A glutamate in a loop just past a helix sits at the heart of a largely acidic site on the target, a ribbon-helix-helix domain-containing protein from Nisaea sp. The binder is a nanobody, numbered sequentially rather than by an antibody scheme. All structures and binding outcomes come from computed predictions, not measurements.

Target sequence: MPQMQSRDRSRKNVFVGPRRTSVSLEIQVWDALDDVCFREEVTLDEICSDINRRRLSSSMSSSLRMFLLIYYRYMAEVLQRQRRTRPSGLAQRRQTLFPSAYDVALDRFAAEQRAHLDKA

Starting nanobody: QVQLVESGGGLVQVGGSLRLSCVVSGSDFSRRRVGWYRQAPGKRREMVADISRDGITGYAGSVKGRFTISRDNAKKTSYLQMNNVKPEDTGVYYCRLGGGSGYWGQGTQVTVSS

This is the structural model for those sequences.
């Protein structure tokens, strides 16, 4: 049987504002965060700080996983819209999203945090 | 530690041109996205343009074709060239380093007069 416990997790120290915090996440989650950092040109510390500033009652680990889900669901929406539009003669596909997917996902994460609190 | 200073704002006539600068210190500028935003009185701050570390640009529809964002990584500076300005371009212009909350400058006022 495959082992999916502590060997599949990694603990990293990250800065949340001026504070150093230890976060434990699955390797695949760290990989996804690294991909976001590359694509969105932000650092891991910046992601963690942005999430911490917007989370309410959820843990940092849970919040980061939720943010990643929101981010990639939004990227799927964008991809679907682009497939439905006929970009013939439009600007090259090298244009950035405007606003960025990172900024949109942060706003949606914050809105879901508020909506969840209101229902509790 | 991280500081962003915008400059180049001022009074400009409709149809004229203005070049804004954003000088960054205390950060690895060359690895980070830069955005330009503006805020008119009584309105929400809106993104105007951004530029990736590799020079790929994006623009709001209201400024596309009139504004050009650029960067000089050696000088840790981003520029916003504003051409054919309109009254609706009036506002305080801010640069942002990074995404999300990011790092912001203090802003520079641009006033378009007829």
């Amino acid at each position: 049987m495959p082992q999916m416990q502590s060997r599949d997790r990694s603990r990293k120290n990250v800065f949340v504002g001026p504070r150093r915090t230890s976060v434990s996440l699955e390797i695949q989650v760290w990989d996804a965060l690294d991909d976001v950092c590359f694509r969105e040109e932000v650092t891991l510390d910046e992601i963690c700080s942005d999430i911490n500033r917007r989370r309410l009652s959820s843990s940092m680990s849970s919040s980061l996983r939720m943010f990643l889900l929101i981010y990639y669901r939004y990227m799927a929406e964008v991809l679907q819209r682009q497939r439905r539009t006929r970009p013939s003669g439009l600007a090259q596909r090298r244009q950035t999203l405007f606003p960025s997917a990172y900024d949109v996902a942060l706003d949606r994460f914050a809105a879901e945090q508020r909506a969840h609190l209101d229902k509790a | 530690q991280v500081q962003l200073v915008e400059s180049g704002g001022g009074l400009v006539q409709v149809g004229g041109s203005l070049r804004l600068s954003c000088v960054v210190s205390g950060s690895d500028f060359s690895r980070r996205r830069v955005g330009w935003y503006r805020q008119a009185p009584g309105k929400r701050r809106e993104m105007v343009a951004d530029i990736s570390r590799d020079g790929i640009t994006g623009y709001a529809g209201s400024v596309k074709g009139r504004f050009t964002i650029s960067r000089d990584n050696a000088k840790k500076t981003s520029y916003l060239q504003m051409n054919n300005v309109k009254p609706e371009d009036t506002g305080v212009y801010y640069c942002r380093l990074g995404g999300g909350s990011g790092y912001w400058g203090q802003g520079t006022q641009v006033t378009v007069s007829s």

That glutamate is target E41, which starts out hydrogen-bonded to the backbone of binder R33 and R53. Binder R32 and R96 form salt bridges with target E46 and D103, respectively. Each mutant is made from, and compared with, the parent sequence, meaning the best design so far.

## Mutant 1

When you put G58W/G100N into the binder, predicted affinity falls sharply. In the parent sequence, G58 grazes target T96 and F98, and the G100 backbone hydrogen-bonds to target D103. The mutant cannot be placed reliably, so its contacts are unknown. Either glycine may sit where a side chain has little room.

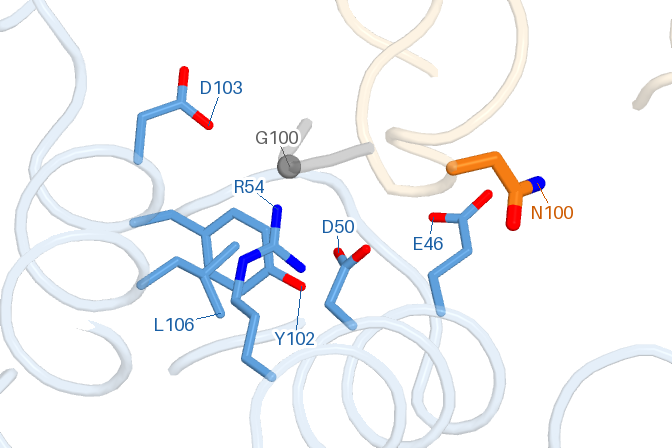
G100N overlaid on the parent pose, with the old residue gray, the new one orange, and target residues including D50, Y102 and D103 blue. Throughout, dashed lines are the polar contacts of just the one model drawn; the text counts only contacts that most of the models share.

## Mutant 2

Modelled binding after R32Q/R33Q/G58A is far worse than that of the parent sequence, and no dependable complex emerges. The swaps remove two positive charges from CDR1, beside target E46 and E41. Glutamine can hydrogen-bond but cannot form a salt bridge, a plausible cost, though G58A may also contribute.

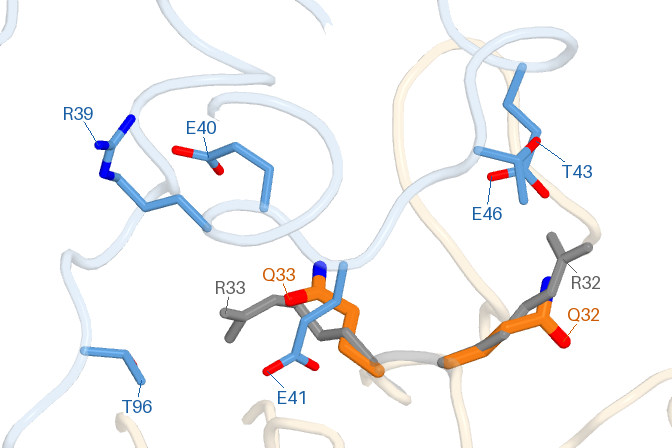
R32Q/R33Q overlaid on the parent pose, with target E40, E41 and E46.

## Mutant 3

If the binder carries R32T/R53K, it is expected to bind much less strongly. Its placement becomes uncertain. Threonine cannot replace the salt bridge to target E46. Lysine keeps the charge of binder R53, but may poorly imitate an arginine that rests against target E41 and hydrogen-bonds to the backbone of target F38.

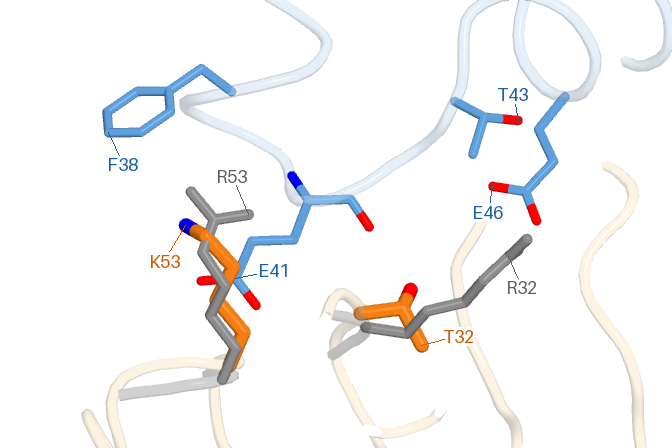
R32T/R53K overlaid on the parent pose, with target F38, E41 and E46.

## Mutant 4

With T57S/G99W in the binder, computed affinity drops steeply. Binder T57 only brushes target Q95 and T96, while G99 lies lightly against target V42, D50, Y102 and D103. Tryptophan may be too large for that space, but there is no trustworthy pose to confirm it.

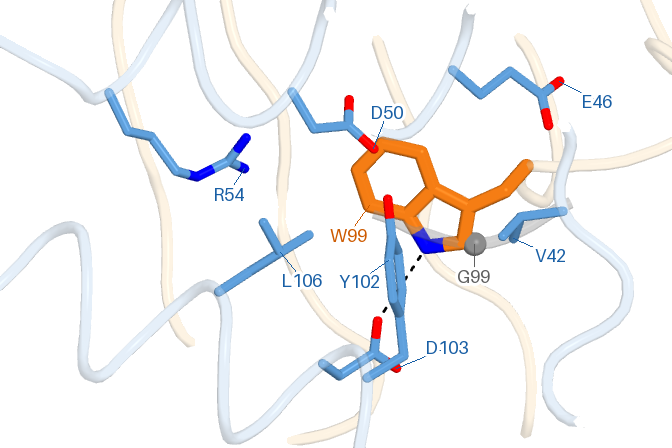
G99W with target V42, D50, Y102 and D103.

## Mutant 5

Predicted binding after R32A/G100W is far poorer than that of the parent sequence, with no settled docking position. Alanine gives up the charge that pairs with target E46, and tryptophan adds bulk where the CDR3 backbone meets target D103. Either could account for the loss.

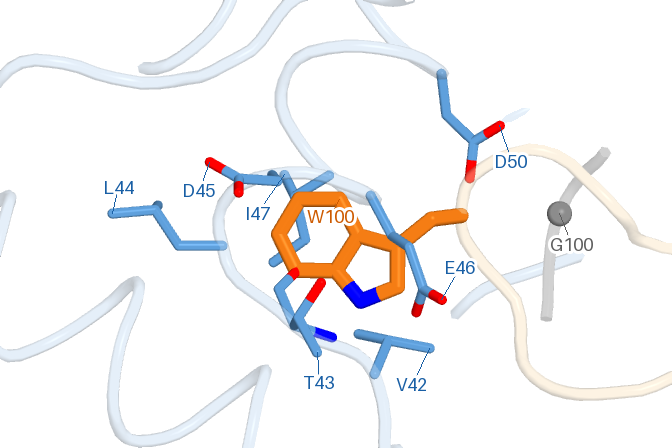
G100W overlaid on the parent pose, with target V42, E46 and D50.

## Mutant 6

Edited by S30R/G58D/S101T, the binder is predicted to bind much more weakly. Its new contacts are unresolved. Binder S30 has no steady partner and G58 only marginal ones, but S101 hydrogen-bonds to target D50 and R53. Threonine's extra methyl group might disturb that arrangement.

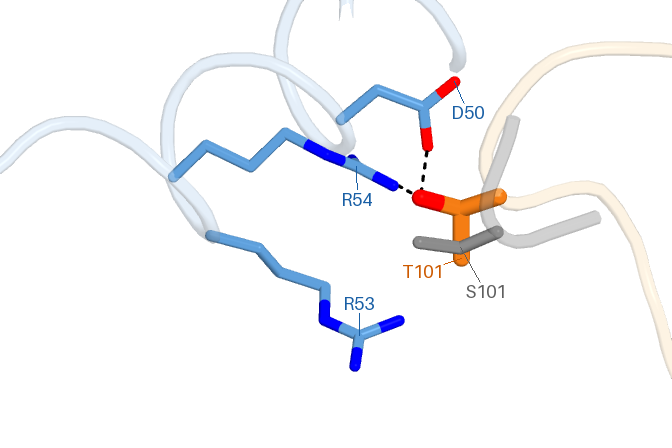
S101T with target D50, R53 and R54.

## Mutant 7

When you introduce R32Y/Y59D, modelled affinity falls a long way, and the pose becomes doubtful. Tyrosine lacks the charge that binder R32 offers target E46. Binder Y59 merely skims target F98, though an aspartate there adds negative charge that an acidic site may disfavor.

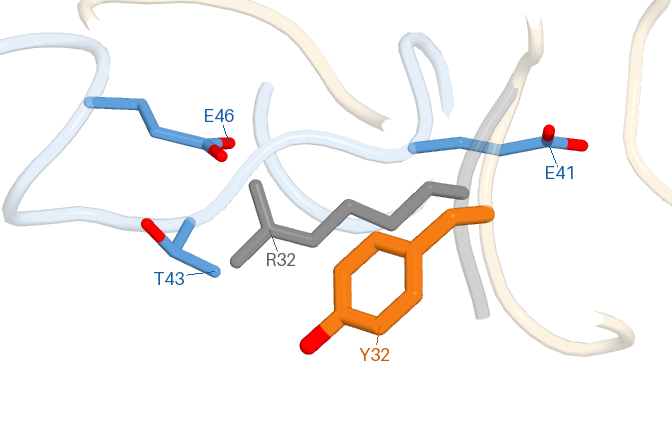
R32Y with target E41, T43 and E46.

## Mutant 8

Computed binding after D50H/G58S/Y103R is much worse than that of the parent sequence. Binder D50 and G58 make only glancing contact around target T96 and F98, as binder Y103 does with target E46. These faint contacts do not explain the loss, and the mutant has no reliable placement.

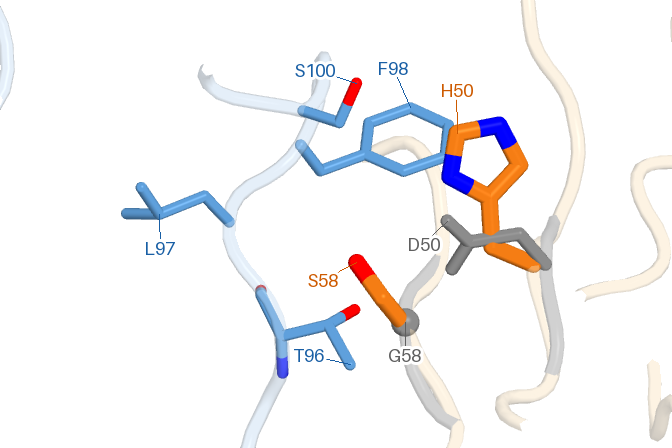
Binder D50H/G58S overlaid on the parent pose, with target T96, L97 and F98.

## Mutant 9

If the binder takes I56F/Y59W/S101R, it is expected to bind far less strongly. No clear binding mode remains. All three side chains grow, which could upset the fit of binder I56 against target R94, Q95 and T96, or the short-reach hydrogen bonds of S101. The new arginine might also repel target R53.

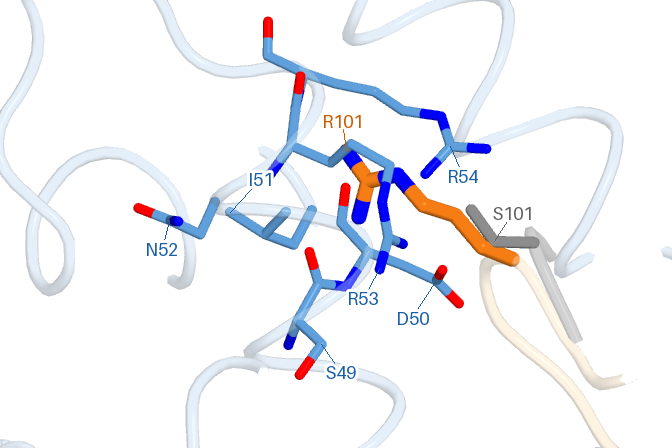
S101R overlaid on the parent pose, with target D50, R53 and R54.

## Mutant 10

When you put D50E/Y59Q into the binder, predicted affinity rises. One methylene longer than aspartate, binder E50 settles against target F98, although its charge comes close to that of target D103. Binder Q59 grazes F98 as the tyrosine does, and binder R33 gains a hydrogen bond to the backbone of target E40. These gains may outweigh the repulsion, but neither swap is tested alone. Both carry forward into the new parent sequence.

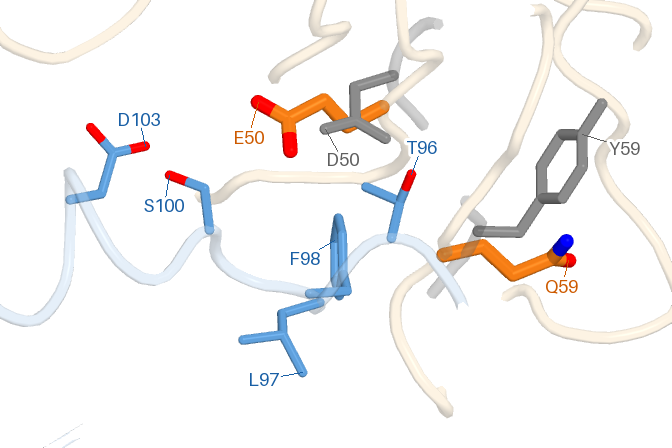
Binder D50E/Y59Q with target L97, F98 and D103.

## Mutant 11

Modelled binding after S52K/Q59Y is worse than that of the parent sequence. Binder K52 presses against target E41, which serine only brushes, while position 59 stays in light contact with target F98. Elsewhere, binder R53 loses its hydrogen bond to target F38, binder E50 leaves both F98 and the like-charged D103, and binder D54 nears the negative E41. The rearrangement seems to cost more than the lysine contact returns.

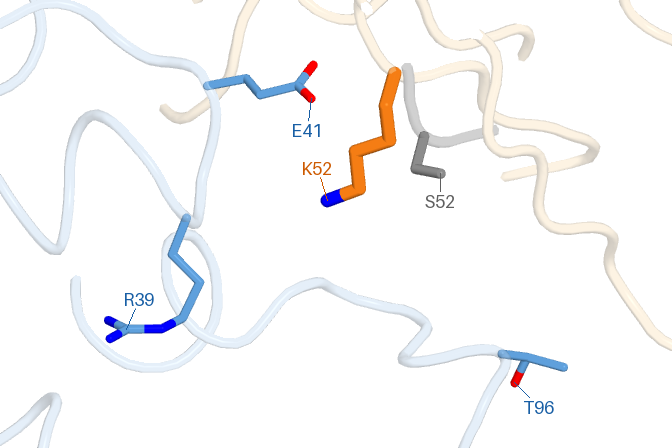
S52K with target R39, E41 and T96.

## Mutant 12

Given G99Y/S101Y/Y103E, the binder is predicted to bind far more weakly, and it cannot be docked with confidence. Two new aromatic rings may crowd CDR3, one replacing the serine that bonds to target D50 and R53. The glutamate also brings a like charge to a position beside target E46.

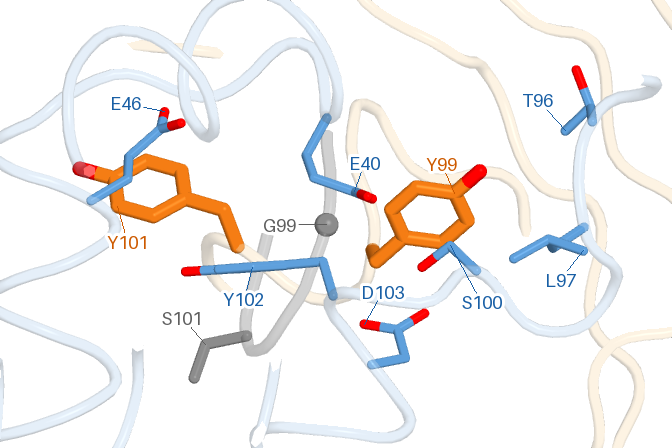
G99Y/S101Y overlaid on the parent pose, with target E46, Y102 and D103.

## Mutant 13

With R32L/R53A in place, computed affinity plunges and the complex is poorly defined. In the parent sequence, these arginines form salt bridges with target E46 and E41, and binder R53 also leans on and hydrogen-bonds to target F38. Nonpolar side chains supply neither charge nor hydrogen bonds, which probably explains the loss.

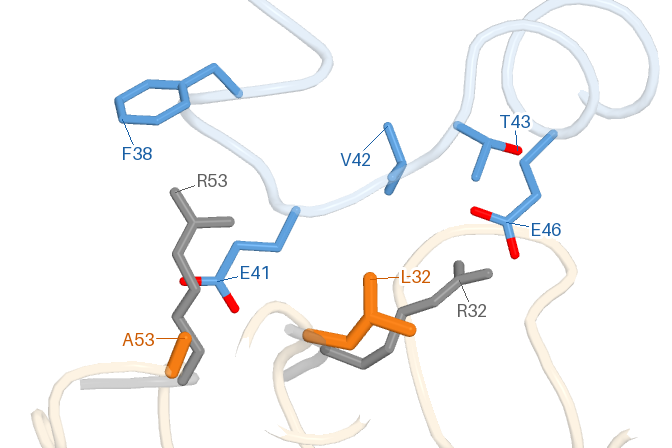
Binder R32L/R53A with target F38, E41 and E46.

## Mutant 14

Predicted binding after S52K/G99V is better than that of the parent sequence. Binder V99 nestles against target Y102, which glycine hardly reaches, while K52 only skims target E41. The pose shifts: binder M47 trades target F98 for L97, and binder E50 loses both its F98 packing and its closeness to target D103.

Valine may fill a space too small for tryptophan or tyrosine. Its effect cannot be separated from that of S52K, however, and both swaps join the parent sequence.

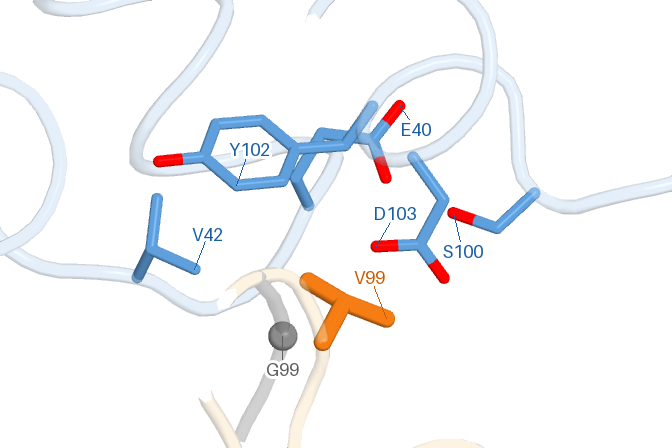
G99V with target V42, Y102 and D103.

## Mutant 15

If the binder is edited by R31T/Q59Y, it is expected to bind about as strongly as before. Binder position 31 just grazes target E41 with either side chain. Binder Y59 gains a backbone-to-backbone hydrogen bond with target L97, but binder D54 approaches the like charge of E41. The effects may cancel, and the parent sequence stays.

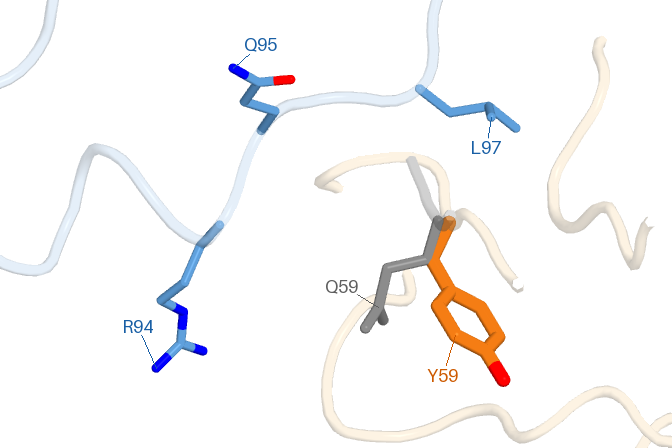
Q59Y with target R94, Q95 and L97.

## Mutant 16

When you introduce R32Y/R96Q, modelled affinity falls heavily, leaving no credible pose. The swaps neutralize the binder's salt-bridge partners for target E46 and D103. Losing anchors on two separate parts of the site is the likely cause, though their shares are unknown.

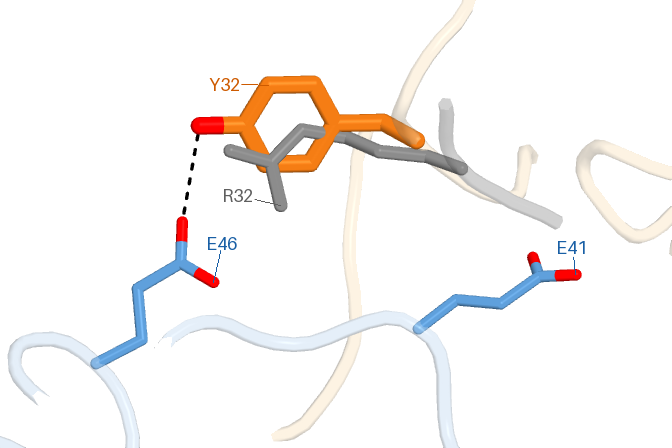
R32Y with target E41 and E46.

## Mutant 17

Computed binding after D28L/R31T/Q59Y is better than that of the parent sequence, and all three swaps are kept. Binder position 28 has no steady target contact before or after, and positions 31 and 59 remain marginal. Binder R32 gains a hydrogen bond to the backbone of target E41.

Only D28L separates this mutant from mutant 15, so it appears to make the difference in this background. It may act indirectly, by removing negative charge or adjusting CDR1.

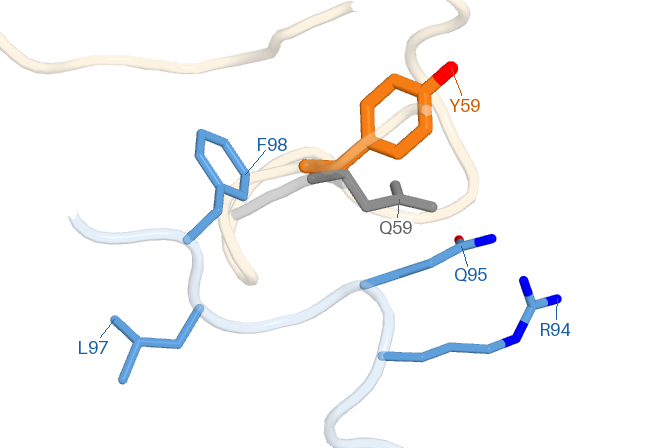
Q59Y with target R94, Q95, L97 and F98.

## The resulting design

Mutant 17 is the best design overall, with a confidently modelled interface and far better predicted binding than the start. It carries D28L/R31T/D50E/S52K/G99V, with position 59 back at its original tyrosine.

Final nanobody: QVQLVESGGGLVQVGGSLRLSCVVSGSLFSTRRVGWYRQAPGKRREMVAEIKRDGITGYAGSVKGRFTISRDNAKKTSYLQMNNVKPEDTGVYYCRLGVGSGYWGQGTQVTVSS

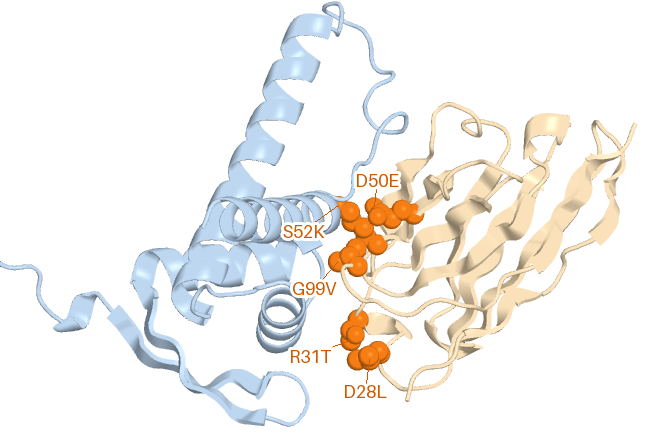
The whole final complex, with the target pale blue, the binder pale orange and side chains that differ from the start as orange spheres.

## What the target wants

The predictions favor binder arginines facing the target's acids. R32 pairs with target E46, R33 with target E40 and E41, R53 with target E41, and R96 with target D103. The two CDR1 arginines also hydrogen-bond to the target's backbone.

In CDR3, they favor compact residues: valine at 99 against target Y102, glycine at 100 with its backbone bonded to target D103, and serine at 101 bonded to target D50 and R53. Away from direct contact, leucine is preferred to aspartate at binder position 28.

The predictions argue against replacing the interface arginines, putting aromatic rings at binder position 99, or enlarging positions 58, 100 and 101. Each warning rests on mutants with several swaps, so no single swap is established as the cause. The most often repeated pattern is at binder R32, where every mutant lacking the arginine has far weaker predicted binding.